User: Which surface of the probable GTP-binding protein EngB from Acidobacterium capsulatum does this 77-residue minibinder cover?

Target: MQVYPKFMRSAMATEHFPPVTAPEFAFLGRSNVGKSSLINALLGSKQAKVSSTPGRTRAINFFSLTTSPERQQPNFLFADLPGYGYAKISKSISAEWPKFIEPYLAERPSLALCLCLVDSNIPPQPSDAQLTEFLRSIGRPYLVVATKADRLSGNGRTKAKQTLSRALEAENLLLCSAKTGLGMKELWGEIHRVAAEATEAMKQNQRPPSA

Starting binder: DIIKRLMKKLESLLKQYNAVKKTDPKKGVELSEQILKVADELKKEFKKRGLTRSEKARRVISTIRLQKYFNRKAAAQ

Here is the predicted structure of the unmutated complex.
Amino acid sequence: MQVYPKFMRSAMATEHFPPVTAPEFAFLGRSNVGKSSLINALLGSKQAKVSSTPGRTRAINFFSLTTSPERQQPNFLFADLPGYGYAKISKSISAEWPKFIEPYLAERPSLALCLCLVDSNIPPQPSDAQLTEFLRSIGRPYLVVATKADRLSGNGRTKAKQTLSRALEAENLLLCSAKTGLGMKELWGEIHRVAAEATEAMKQNQRPPSA
Amino acid sequence: DIIKRLMKKLESLLKQYNAVKKTDPKKGVELSEQILKVADELKKEFKKRGLTRSEKARRVISTIRLQKYFNRKAAAQ
């Protein structure tokens, strides 16, 4: 399925959040996990350049996606959240973010899935475990996406998947590479499935068929 | 045990909801309200003990919350 992305806005405060009209997918990860590269690979367009621009690393960058070029209303949004784990010591994941991030994750009605990006080439990091624990504590669904998996052997991928799944309590984990395309079809499959379920749930005026 | 009772109730409500959500919207709304009340009570009990719900449960409850939000928004028009 082809998608047509457009940069929508940068939010640096809760009042900057876009209207609640479509399901949203939040992208989270430690700084330098390859989040921008993964988002750009999913978008496949120049719109992803905004997520890489210096000065935007402390904002949520929203991208609207449509399934046809003529459609103006988004089918779903990508929300590119600020990186974390740059500080040497933190007692909670929320202490590493600007204050508006927690309200987005905890209270945003249209947030359908959090994509927690982790580097498949390093051991589980405390900040990544703090993130997944936080999401579990507030009841947010999440999918762990292990990036840069092209750098691992087949045995390395098996070990990384097992180790990261256990540490992050991930019932599902996808190994992905923006560089080679590894796992990207499976990642899109999850995104489209969740988007379809959320879109169906958002329908308000659908009349039942006549009995 | 209160958590055990609430988990059984939630599982039962989710089964009923999934069976009728497309064919009986009024019953679906009623079930979704009951599901969210039980889910909120479970969240409070789990927080006391440092426990969490499964990913499958989080995904279903998230979808139900979204549906309820838009149903209330439409009703306010």

Reply: Its third helix lies across the target's loops around Pro141, Pro109 and Val20, and against the target helix bearing Ala198, Ala201 and Met202. The surface is largely nonpolar, with exposed backbone and charged edges. All structures and effects here come from computed predictions and their scoring, with nothing measured in a lab.

User: The first round pairs p.Glu33Lys with p.Tyr69Asn. What happens?

Reply: Binder Glu33, in helix 2, has no steady target contact, while Tyr69 in helix 3 rests on target Val20 and Pro109. The pair underperforms in silico, so the starting design stays. No reliable pose emerges. Losing the aromatic ring may be responsible, but neither substitution is tested alone.

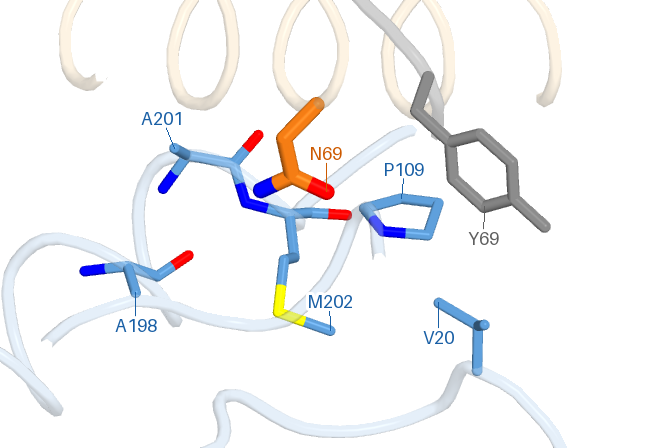
The p.Tyr69Asn variant is overlaid on the earlier pose, old side chain gray and new orange, with target residues including Val20 and Pro109 in blue. Here and below, any dashes link polar atoms that lie close in one sampled model; a bond that most other predictions lack is treated as absent in the text.

User: What about p.Arg53Phe?

Reply: Arg53, in the binder loop before helix 3, only grazes target Gly139. The substitution is a predicted gain and is carried forward. Phe53 brushes target Arg136 and Gly139, the pose shifts, and binder Gln67 gains a hydrogen bond to target Gln204. Removing a positive charge near target Arg136 might help, though such light contacts explain little.

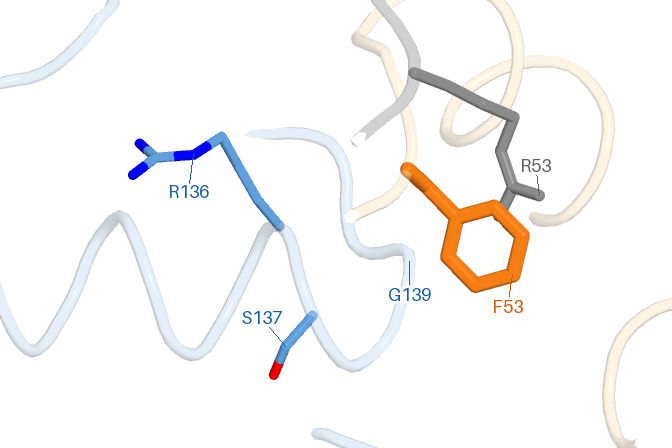
The p.Arg53Phe site is shown with target Arg136, Ser137 and Gly139.

User: And p.Arg58Pro with p.Leu66Gly?

Reply: Both sit in helix 3. Arg58 lies against target Arg136 and Gly139 through Tyr142, hydrogen bonding to the Arg140 backbone; Leu66 meets target Ser110, Ala198 and Met202. The variant is far inferior by the score and is dropped. It cannot be placed with confidence, plausibly because proline and glycine both strip away contacts and destabilize helices.

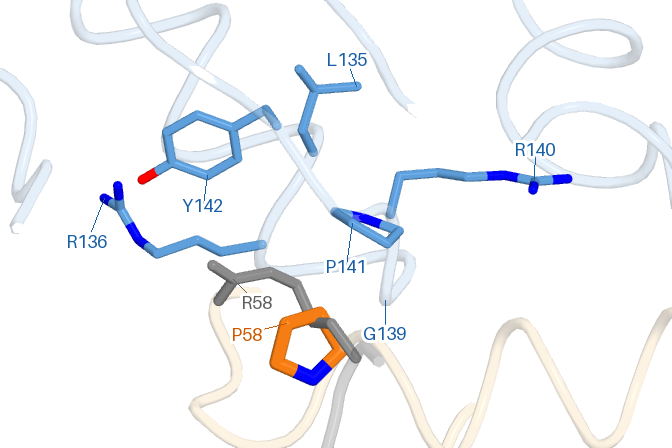
Target Arg136 and Gly139 through Tyr142 accompany p.Arg58Pro.

User: How do p.Thr63Ile and p.Phe70Leu fare?

Reply: On helix 3, Thr63 has no lasting target contact, and Phe70 leans on target Val20 and Met202. This pair greatly outperforms the best design so far in silico, and both are kept. Ile63 reaches target Ala198, while Leu70 touches target Met202 and Asn205. Aliphatic side chains probably fit this target helix well, though the credit cannot be divided.

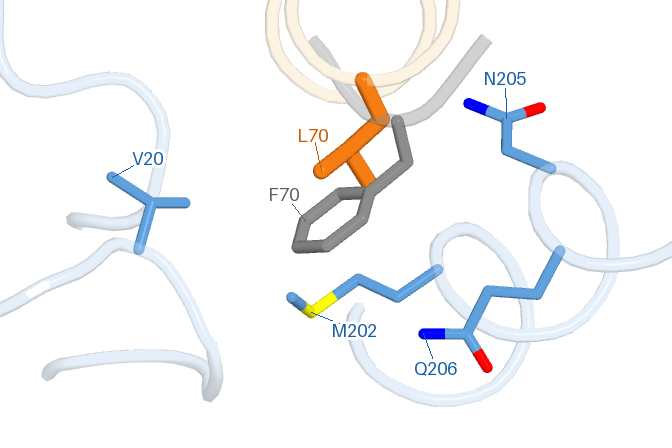
Here p.Phe70Leu appears with target Val20, Met202 and Asn205.

User: What follows from p.Glu55Pro plus p.Leu66His?

Reply: Binder Glu55, early in helix 3, touches target Pro141 and hydrogen bonds to the Tyr142 backbone and, through its own backbone, to target Glu171. Leu66 now sits on target Pro109 and Met202. The result is a large predicted loss, so neither stays. The binder adopts another pose, with Pro55 skimming target Arg193 and His66 contacting target Ala106 and Ile138 through Arg140. Disturbing two separate anchors may undo the original fit.

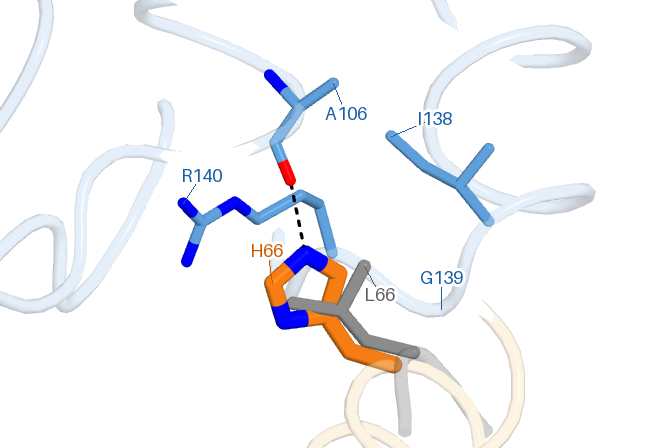
With the old binder overlaid on the new pose, p.Leu66His is shown by target Ala106, Ile138 and Arg140.

User: What does p.Arg58Ser do alone?

Reply: Binder Arg58 still spans the target loop and bonds to the backbone of its Arg140. The serine variant is predicted to bind far worse and is set aside. Ser58 reaches only target Gly139 and Pro141, and binder Glu55 loses its bond to target Tyr142. Arginine's reach and hydrogen bonding seem to secure this whole end of the helix.

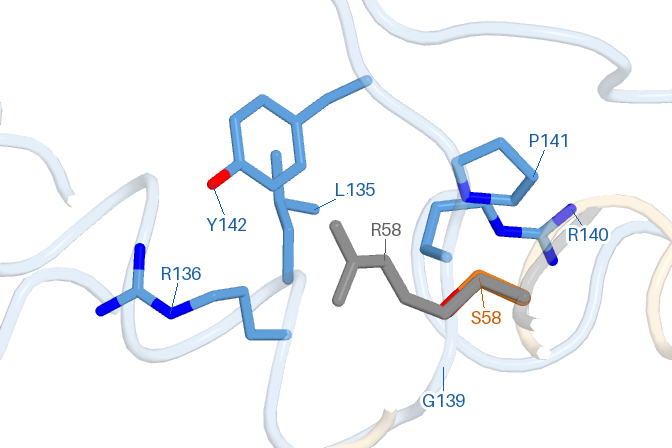
The view of p.Arg58Ser includes target Gly139, Arg140, Pro141 and Tyr142.

User: How does the round with p.Arg59Gln and p.Gln67Phe go?

Reply: In helix 3, Arg59 touches target Pro141 and forms a salt bridge with Glu190, near the target's like-charged Arg193. Gln67 contacts target Ala201 and Asn205. Together the substitutions are predicted to be very harmful, and are discarded. Gln59 retains the proline contact without the salt bridge, and Phe67 hardly reaches target Ala201. Either loss could matter.

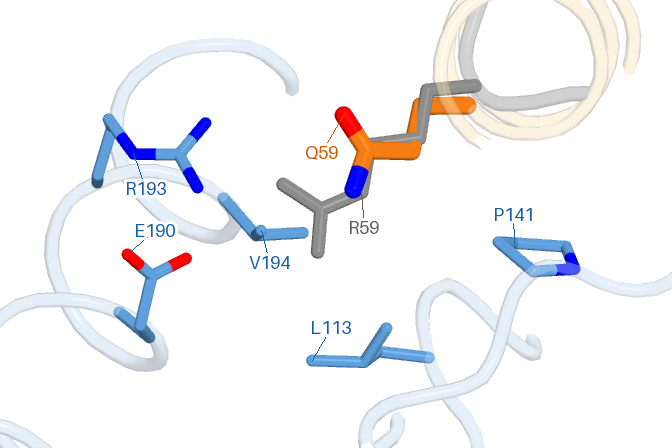
Target Pro141, Glu190 and Arg193 are drawn around p.Arg59Gln.

User: And p.Ser54Tyr with p.Ile63Phe?

Reply: Binder loop residue Ser54 lightly touches target Glu171, and Ile63 rests on target Ala198. This variant underperforms heavily in silico and is not kept. Its placement is uncertain; one or both rings may be too bulky.

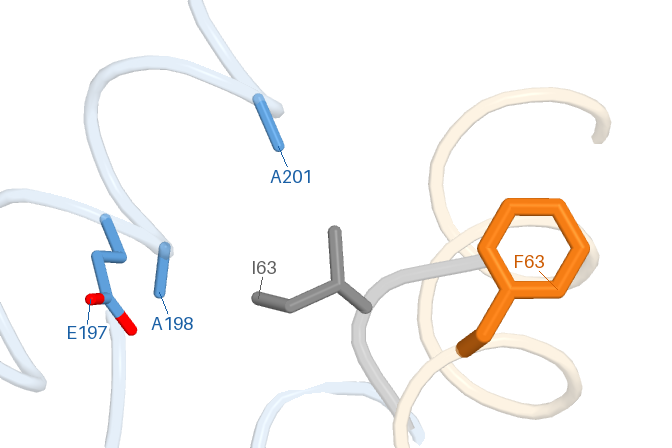
The p.Ile63Phe variant is overlaid on the earlier pose beside target Glu197, Ala198 and Ala201.

User: What about p.Tyr17Phe and p.Glu55His?

Reply: Tyr17, in binder helix 1, makes no consistent target contact; Glu55 engages target Pro141, Tyr142 and Glu171. The pair is superior by the score, and both join the best design so far. His55 preserves the hydrogen bonds, and binder Lys21 now reaches target Gln204 and Asn205, although Arg59 loses its bridge to target Glu190. Removing a negative charge beside target Glu171 may help, but Phe17 could contribute indirectly.

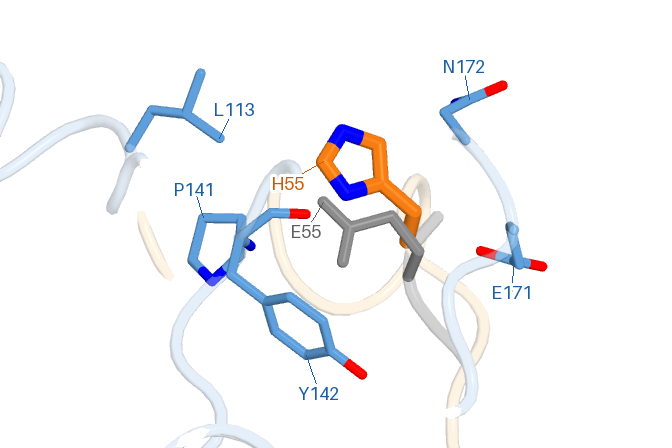
Here p.Glu55His is shown with target Pro141, Tyr142 and Glu171.

User: What happens with p.Ile63Thr and p.Arg65Val?

Reply: Ile63 now covers target Ala198 and Ala201. Arg65, also in helix 3, hydrogen bonds to the backbone of target Ile138, close to Arg140. The predicted loss is large, and both are rejected. Thr63 just brushes target Ala201, and Val65 has no stable partner. Giving up both nonpolar packing and a backbone bond is the likely cost.

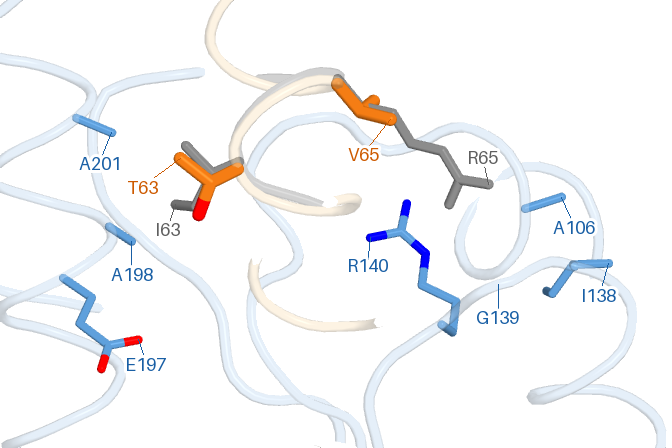
Both p.Arg65Val and p.Ile63Thr appear with target Ile138, Arg140, Ala198 and Ala201.

User: And p.Arg65Phe with p.Gln67His?

Reply: Binder Arg65 has that same backbone bond, while Gln67 hydrogen bonds to target Asn205 and the Ala201 backbone. The variant is predicted to bind worse and is left behind. Phe65 finds target Glu107 and Pro109, but His67 scarcely meets target Asn205. The new packing apparently fails to repay the lost hydrogen bonds.

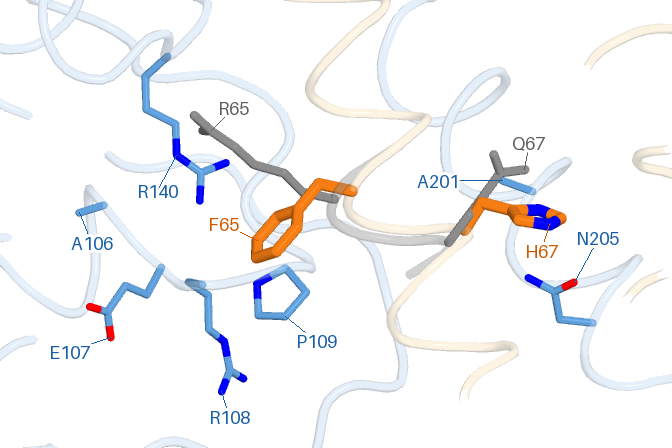
Target Glu107, Pro109, Ala201 and Asn205 are drawn with p.Arg65Phe and p.Gln67His.

User: How about p.Arg58Lys with p.Leu66Gln?

Reply: Binder Arg58 lies along target Gly139 through Tyr142, and Leu66 against target Pro109 and Met202. By the score this pair is far inferior, so nothing changes. There is no dependable pose to inspect. Lysine keeps the charge but lacks arginine's flat, hydrogen-bonding head, and glutamine brings polarity to a greasy patch; either could be responsible.

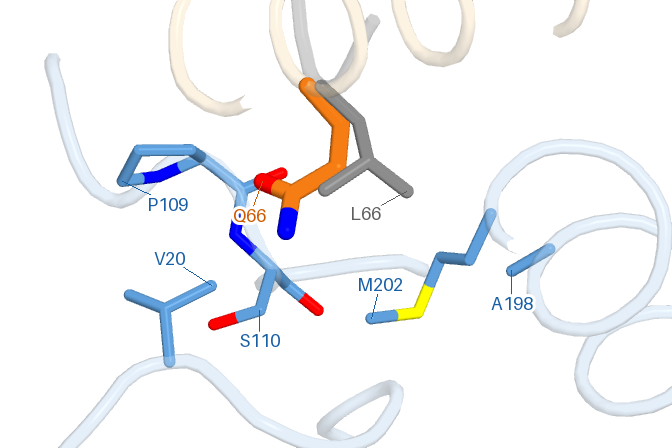
The p.Leu66Gln variant is overlaid on the earlier pose near target Pro109, Ala198 and Met202.

User: What do p.Arg59Glu and p.Gln67Met do?

Reply: Binder Arg59 touches target Pro141 and now pairs with Glu197; Gln67 bonds to target Ala201 and Asn205. The combination is predicted to be harmful and is dropped. Glu59 bridges to target Arg193 but sits near the target's acidic Glu190 and Glu197. Met67 merely rests on target Ala201, and binder Lys21 loses its contacts. Repulsion and missing hydrogen bonds may outweigh the new bridge.

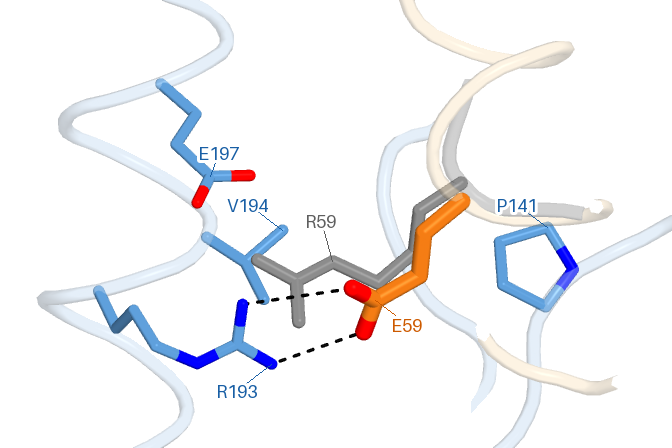
The p.Arg59Glu site is shown with target Pro141, Arg193 and Glu197.

User: What about p.Leu66Ile by itself?

Reply: Binder Leu66 spans target Pro109 and Met202. Isoleucine is predicted to bind much worse, so leucine stays. Ile66 keeps only the methionine contact, and binder Lys21 parts from target Gln204 and Asn205. Since both side chains are similarly hydrophobic, shape probably decides this: isoleucine branches closer to the backbone and suits a helix less well.

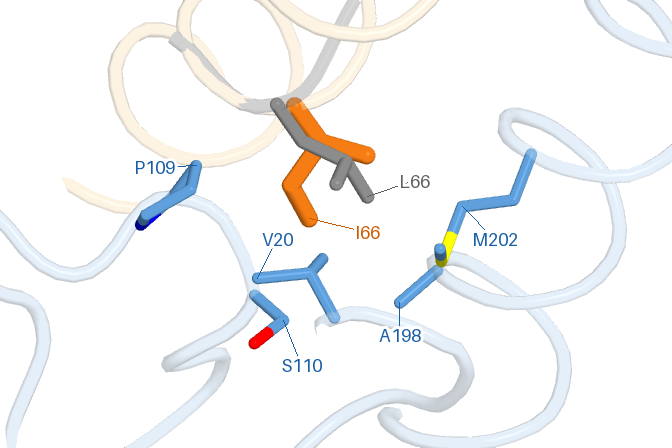
Target Val20, Pro109 and Met202 surround p.Leu66Ile.

User: And the round with p.Lys22Gln and p.Tyr69Met?

Reply: Binder loop residue Lys22 lies against target Gln204 and Asn205, and Tyr69 against target Val20 and Pro109. The pair underperforms in silico and is not adopted. Both new residues keep those partners, and Gln22 adds a bond to the target's Gln204 backbone, while binder Gln67 loses its bond to target Ala201. These contacts do not clearly explain the result.

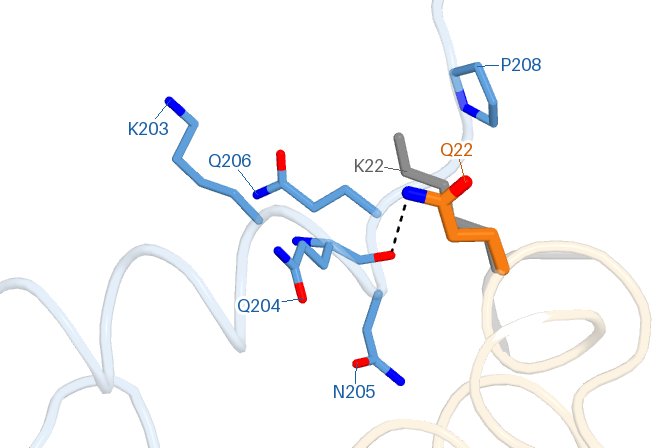
Here p.Lys22Gln appears beside target Gln204 and Asn205.

User: Which design is best overall?

Reply: The one carrying p.Tyr17Phe, p.Arg53Phe, p.Glu55His, p.Thr63Ile and p.Phe70Leu. It is predicted to bind far better than the start, with a confidently modelled interface.

Its sequence: DIIKRLMKKLESLLKQFNAVKKTDPKKGVELSEQILKVADELKKEFKKRGLTFSHKARRVISIIRLQKYLNRKAAAQ

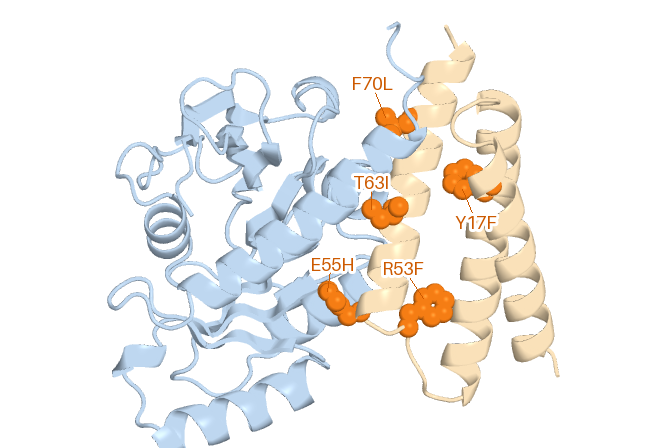
The whole complex shows the target in pale blue and the binder in pale orange, with side chains that differ from the start as orange spheres.

User: What does this target want from a binder?

Reply: The predictions favor a helix anchored by Arg58 along the target's Gly139 to Tyr142 stretch and by Leu66 between target Pro109 and Met202. Single substitutions support both, as well as phenylalanine over arginine at binder position 53.

Paired substitutions give less certain support to aliphatic Ile63 and Leu70 against the target helix, aromatic Tyr69 over target Val20 and Pro109, hydrogen-bonding His55, Arg65 and Gln67, and positive Arg59 near the target's glutamates. The predictions argue against proline or glycine in the binding helix, shortening binder position 58, polar or beta-branched residues at 66, and aromatic bulk at 54 and 63 together.